# Editing a minibinder against a fungal histone deacetylase interacting domain

The binder covers a largely hydrophobic surface formed by several helices and their adjoining loops, with charged residues around the rim. This surface belongs to a histone deacetylase interacting domain-containing protein from Basidiomycota, and the sequence shown may be just one domain of it.

Target sequence: MATLNVKDALSYLDQVKVQFAEHPDVYNRFLDIMKDFKSQTIDTPGVIERVSTLFRGHPSLIQGFNTFLPPGYRIERPAALASPAQSTG

The binder is a helical miniprotein of 93 residues that initially meets the target through its first and third helices.

Starting design: GEEEEEEEEFRRKLARAYLLITFHMFFFLAEVEERAEEEDGEEAEELAEEFIEELREIVREIRDGEIARIIRRIVENVIRQLRAFIRERRAQQ

The predicted pose of the binder on its target:
Amino acid sequence: MATLNVKDALSYLDQVKVQFAEHPDVYNRFLDIMKDFKSQTIDTPGVIERVSTLFRGHPSLIQGFNTFLPPGYRIERPAALASPAQSTG
Amino acid sequence: GEEEEEEEEFRRKLARAYLLITFHMFFFLAEVEERAEEEDGEEAEELAEEFIEELREIVREIRDGEIARIIRRIVENVIRQLRAFIRERRAQQ
């Protein structure tokens, strides 16, 4: 079972700051996802989708985020069998 | 049928609690880094204690005893790491 590591989390946040240094609103939008989750406006699949969209073009950030998810909720798992978003509505 | 729905609900509740702790940790670390750049070391300790209380409240609100036991163990480990992290930053100032 994955454990939560404070130094890894700090390193990840620094990576986000560096990759979006010219777009600081992206960091604030990341925080907004957290707030929406705390208020139950979105659920865990919703968080995964929003983070994937926010960090599109930054696969290292998406993979890094996965290390902080429970094993059954990692991004690479839900895309293969249940691609519910593949249909453009 | 009903057994699969109960197991999925258990896993969903567990994942939600896990993700809440993760997001609180990210939010805390982001705040501490901003405050450290402003040389507010004592304020970082106060933020850490507020964050620790938030984590304990998350555990207290969990109604499922098995989930609460699992999450409490994770929270206690995170708290220990946070205290070490704050001590290390103060020693390096």

Every structure and outcome here comes from computation, and none from an experiment. Each mutant is made from the best design so far, called the template, and is compared with it.

## Mutant 1

Is the binder improved by F to K at position 26 together with A to E at position 30?

It appears not; predicted binding worsens sharply. In the template, the binder's F26 sits among the target's A9, Y12, L13, F30, M34, F65 and F68, while its A30 grazes L13 and Y27. The mutant cannot be placed reliably on the target, so its contacts are unknown. Putting charges into such a greasy site is probably costly, although the two edits cannot be judged separately. Neither is kept.

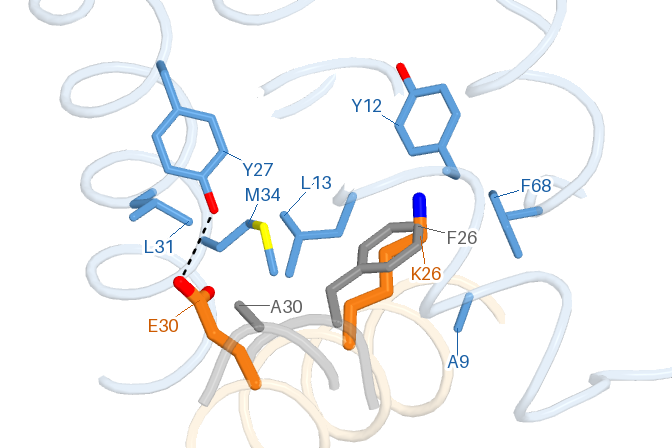
F to K at position 26 and A to E at position 30 near target Y12, L13, M34 and F68, with old side chains gray, new ones orange and target residues blue. Here and below, any dashes link polar atoms that lie close in one sampled model; some don't hold up in repeat predictions, and the text doesn't count them.

## Mutant 2

Y to Q at position 18 with F to A at position 23: good idea or bad idea?

Good idea, as predicted affinity rises. The binder's Y18 rests on the target's L4, L69 and P70, whereas Q18 only brushes L4 and P70. Its F23 reaches the target's M34, F37, V47 and F65, whereas A23 lies against M34 and K38. The binder's A30 also gains contact with target L31. Shedding bulk may let the first helix settle more comfortably, though neither edit can claim the gain alone. This mutant becomes the template.

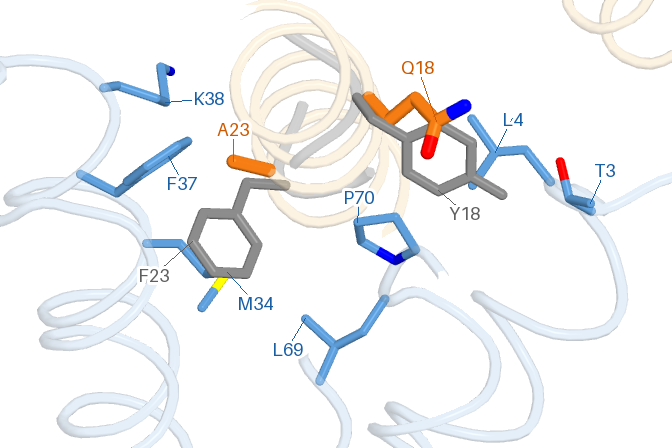
Y to Q at position 18 and F to A at position 23, with target L4, M34, F37, K38 and P70.

## Mutant 3

Is binding worse or better with L to K at position 19 and A to L at position 23?

Much worse, the prediction says. The binder's L19 packs against target F37, T44 and V47; K19 keeps T44 but shifts toward L69, P70 and Y73. Leucine at 23 trades the target's M34 and K38 for F37 and F65. The binder's E54 gains a salt bridge to target K38, but its F26 loses target M34. A charge in a nonpolar patch, renewed bulk at 23, or both could be responsible. The template stays.

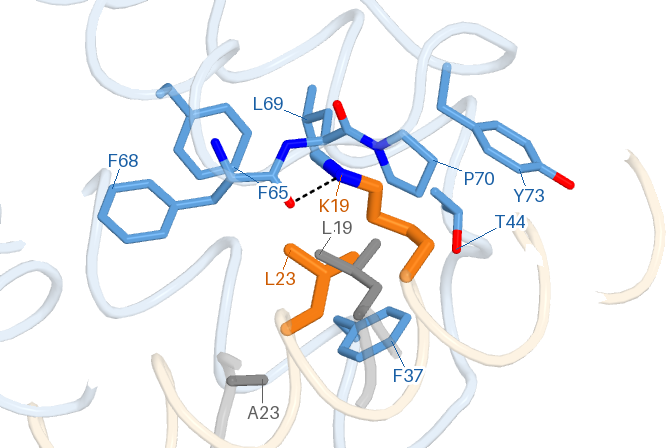
L to K at position 19 and A to L at position 23, with target F37, T44, F65, P70 and Y73.

## Mutant 4

Is binding impaired by E to W at position 33?

No, it is predicted to be preserved. The binder's E33 touches target L10 and lies near the like charge of target D14. Tryptophan removes that repulsion, but also leaves L10 and merely skims target K17. The large ring seems to find no pocket at this edge, and the edit is dropped.

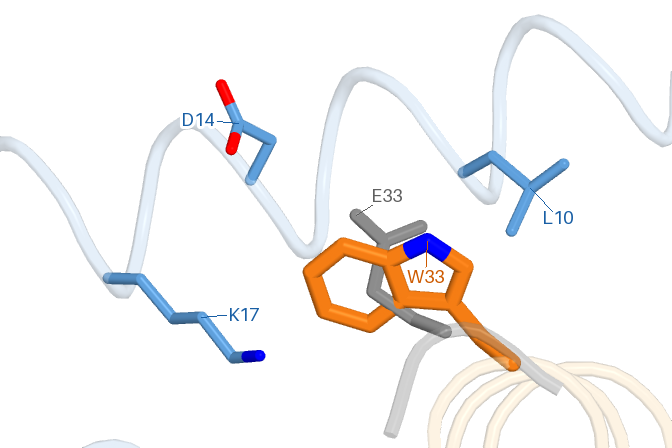
E to W at position 33, with target L10, D14 and K17.

## Mutant 5

How do L to E at position 82 and F to A at position 85 rate as modifications?

Neutral for predicted binding, most likely. Both lie in the binder's third helix, where L82 contacts target V6 and F85 covers V6 and L10. E82 hardly reaches V6, A85 makes no lasting contact, and the binder's Q81 loses its hydrogen bonds to the target backbone. Meanwhile, the binder's L19 and M25 pick up target F65 and F68, respectively. The first helix may compensate, or these third-helix contacts may be secondary. The template is unchanged.

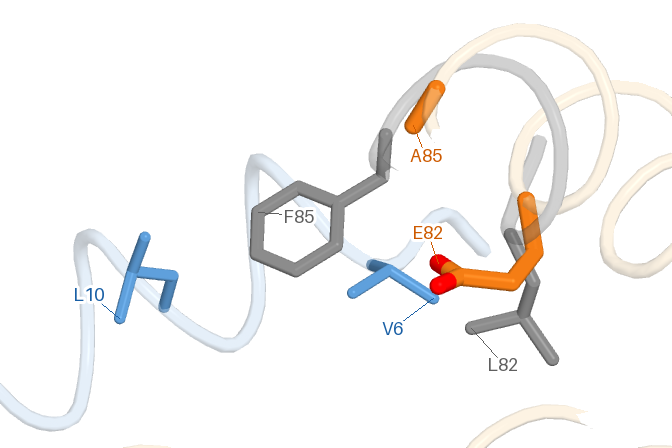
L to E at position 82 and F to A at position 85, with target V6 and L10.

## Mutant 6

How would E to K at position 33 change the binder's engagement with the target?

It leaves modelled engagement about the same. Lysine keeps the contact with target L10 and replaces the repulsion from target D14 with a salt bridge. That looks attractive, but charge pairs at a rim often gain little because water competes for both partners. The binder keeps E33.

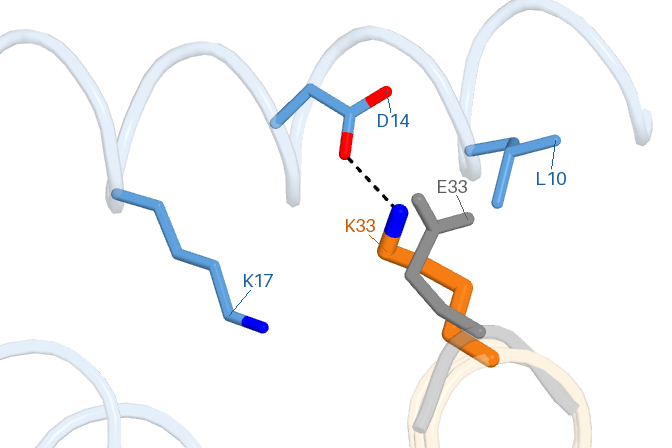
E to K at position 33, with target L10, D14 and K17.

## Mutant 7

Is the binder improved by F to L at position 27?

It appears so; predicted binding strengthens. The binder's F27 lies against target M34, K35 and K38, and leucine keeps these while adding L31. The neighboring binder residue F26 gains target F65, although A23 loses target K38. A smaller, branched side chain probably fits this face of the target helix better than a flat ring. This edit stands alone, so it earns the credit and enters the template.

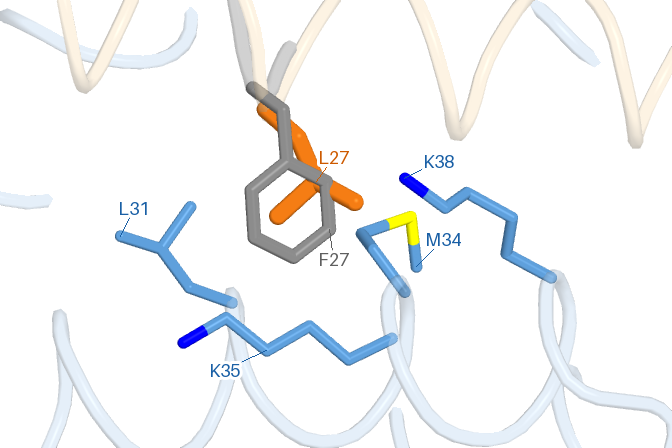
F to L at position 27, with target L31, M34, K35 and K38.

## Mutant 8

L to I at position 19 with N to M at position 77: good idea or bad idea?

Neither, really, since predicted binding holds steady. The binder's I19 retains target F37 and T44 and exchanges V47 for L69 and P70, apparently one nonpolar fit for another. At binder position 77, a glancing contact with target T3 and L4 becomes an equally faint one with M1. Neither edit is carried forward.

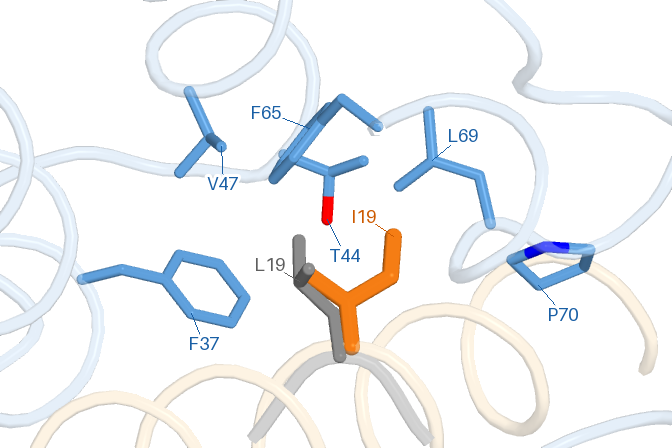
L to I at position 19, with target F37, T44, V47, L69 and P70.

## Mutant 9

Is binding worse or better with I to V at position 74 and E to D at position 88?

Neither; it is computed to be essentially unchanged. Both edits shorten third-helix side chains. The binder's V74 still packs against target L4, while D88 gives up only a marginal contact with target K7. Little seems to be lost, and the template stays.

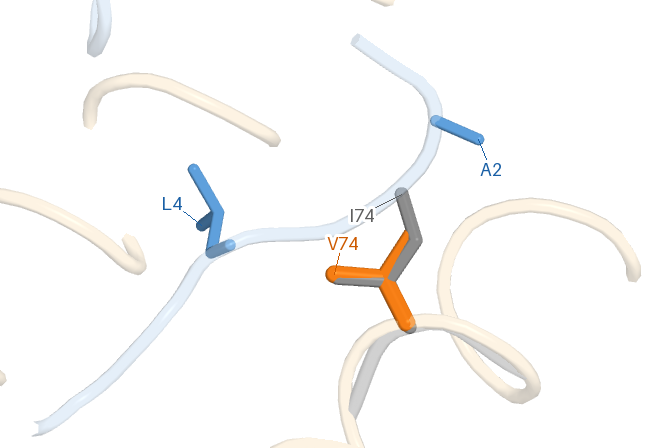
I to V at position 74, with target A2 and L4.

## Mutant 10

Is binding impaired by L to Y at position 29 and E to Y at position 54?

Yes, it is predicted to be impaired. The binder's L29 nestles against target V6, A9 and L10, and tyrosine loses A9. In the binder's second helix, E54 forms a salt bridge with target K38, which Y54 replaces with simple packing. The lost charge pair or a poor fit for tyrosine at 29 could explain the decline. Both edits are discarded.

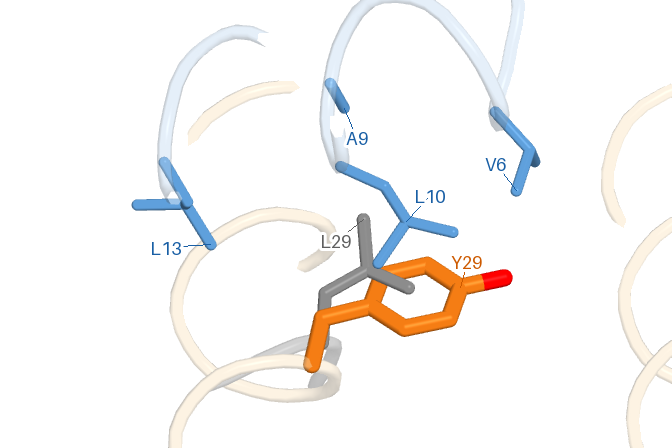
L to Y at position 29, with target V6, A9, L10 and L13.

## Mutant 11

How do L to F at position 14 and Q to H at position 18 rate as modifications?

Most likely neutral, by the prediction. The binder's L14 has no lasting target contact, while F14 reaches target P70. Unlike the lightly touching Q18, the binder's H18 packs on target L4, L69 and P70 and hydrogen-bonds to the backbone of F68. The contacts do not explain why this fuller interface brings no gain. The template is retained.

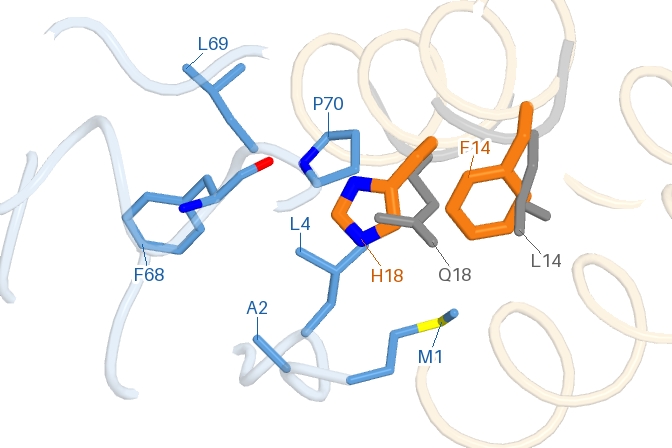
L to F at position 14 and Q to H at position 18, with target L4, F68, L69 and P70.

## Mutant 12

How would M to R at position 25 and L to F at position 29 change engagement with the target?

They leave predicted engagement roughly where it is. The binder's M25 covers target L4, V6 and A9; arginine packs on L4 and F68 and hydrogen-bonds to the backbone of N5. Its long stem can plausibly serve as a nonpolar surface while its tip finds a polar partner. The binder's F29 keeps target V6 and L10 and swaps A9 for K7, so a ring at 29, or losing A9 there, need not be harmful. Neither edit is kept.

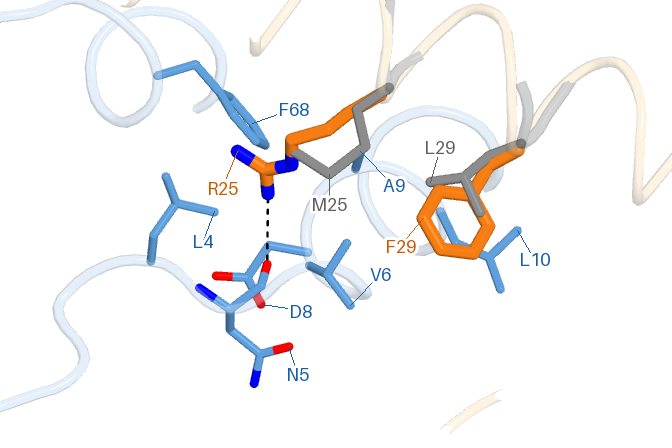
M to R at position 25 and L to F at position 29, with target L4, N5, V6, L10 and F68.

## Mutant 13

Is the binder improved by L to F at position 19 and E to A at position 33?

It appears not; predicted binding hardly changes. The binder's F19 keeps target F37 and V47, leaves T44, and spreads to M34, F65, L69 and P70. However, its F26 loses target F65, so the rings may be competing for the same surface. Alanine at 33 gives up both the contact with target L10 and the repulsion from D14. The template stays.

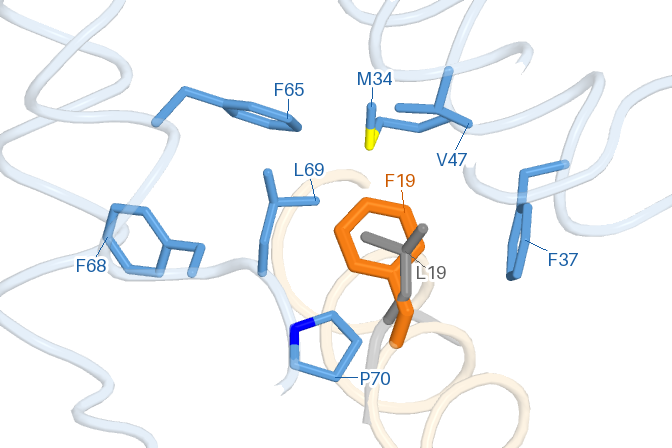
L to F at position 19, with target M34, F37, V47, F65, L69 and P70.

## Mutant 14

F to V at position 51 with L to I at position 82: good idea or bad idea?

Good idea, with a rise in computed affinity. Binder position 51, in the second helix, makes no stable target contact with either side chain, and position 82 only grazes target V6 before and after. The binder's M25 loses target A9, and its E33 no longer sits close to target D14. These contacts offer no clear explanation, though altered packing within the binder is possible. Both edits join the template.

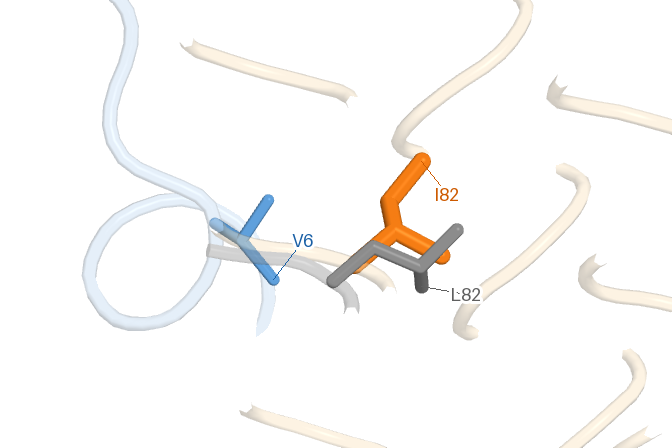
L to I at position 82, with target V6.

## Mutant 15

Is binding worse or better with E to A at position 6 and T to A at position 22?

Neither; the prediction is about the same. Binder position 6 stays clear of the target. The binder's T22 packs against target F68, while A22 just brushes F68 and L4. The binder's L19 gains target L69, and its E88 loses a salt bridge to target K7. The threonine seems dispensable here, but the edits are not adopted.

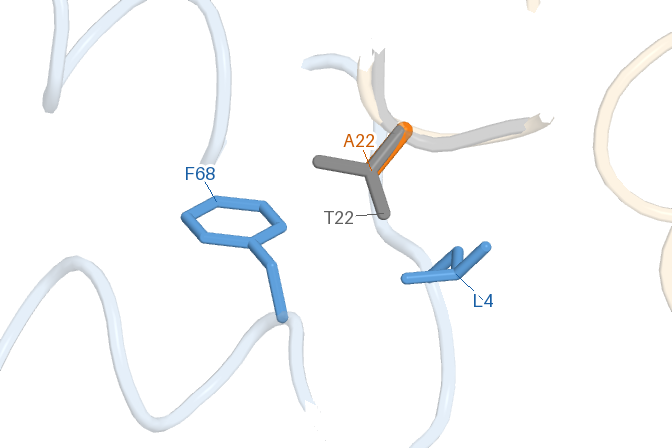
T to A at position 22, with target L4 and F68.

## Mutant 16

Is binding impaired by E to R at position 33 and A to L at position 44?

No, it is expected to be preserved. The binder's R33 trades contact with target L10 for a salt bridge to D14, and binder position 44 remains off the interface. Elsewhere, the binder's R12 loses a backbone hydrogen bond to target Y73, and its R16 loses F37. As with lysine, pairing with D14 brings no evident net benefit. The template stands.

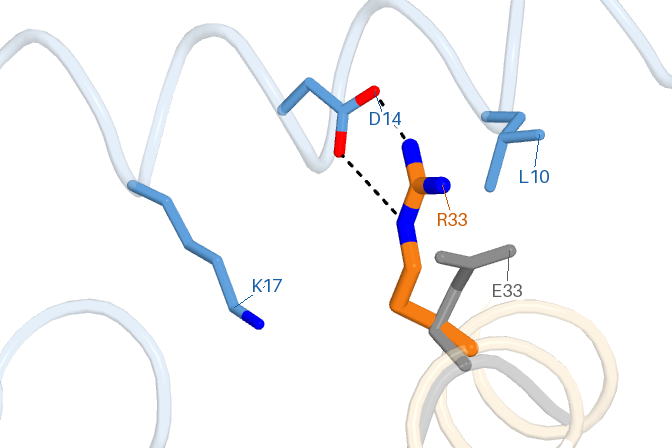
E to R at position 33, with target L10, D14 and K17.

## Mutant 17

How does L to F at position 14 rate on its own?

Neutral for predicted binding, most likely. Neither side chain holds a steady target contact, and the binder's R16 slips off target F37. The contact with target P70 seen in mutant 11 does not recur, so it may depend on H18 or on that earlier template. The edit is left out.

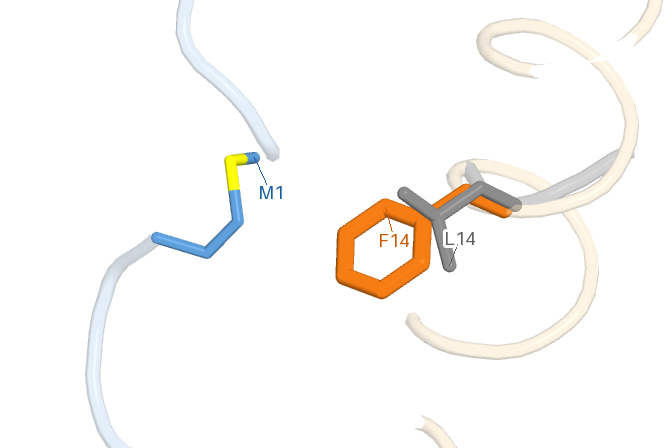
L to F at position 14, with target M1.

## The resulting design

The best design is mutant 14, which has a confidently modelled interface and is predicted to bind far better than the start. It carries Y to Q at position 18, F to A at position 23, F to L at position 27, F to V at position 51 and L to I at position 82.

Final design: GEEEEEEEEFRRKLARAQLLITAHMFLFLAEVEERAEEEDGEEAEELAEEVIEELREIVREIRDGEIARIIRRIVENVIRQIRAFIRERRAQQ

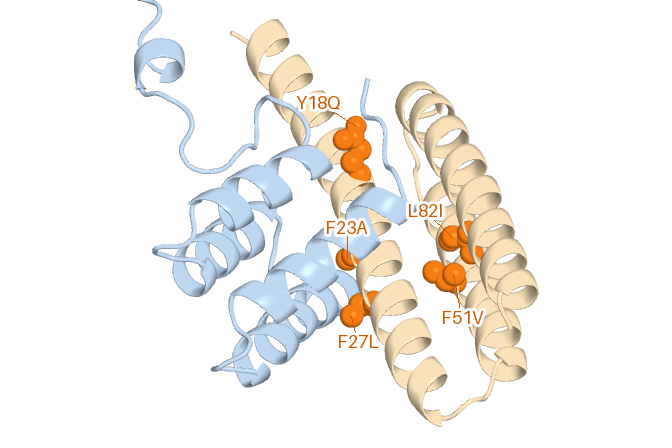
The whole final complex, with the target pale blue, the binder pale orange and side chains that differ from the start as orange spheres.

## What this target wants

The predictions favor a nonpolar face on the binder's first helix, centered on F26 in the pocket lined by target Y12, L13, F30, M34, F65 and F68. Binder position 19 suits a hydrophobic residue against target F37, with L, I and F all tolerated. Leucine at 27, against target L31, M34 and K35, is the one improvement traced to a single edit. The favored design also has small alanines at 23 and 30, glutamine at 18, leucine at 29 against target V6, A9 and L10, and E54 paired with target K38.

The third helix covers the target's L4, V6 and L10 but tolerates trimming, and binder position 33 accepts varied chemistry without predicted gain. The combinations to avoid are charges at 26 and 30, lysine at 19 with leucine at 23, and tyrosines at 29 and 54, each tested only as a pair. Overall, the predictions favor a snug hydrophobic fit over extra bulk or added salt bridges at the rim.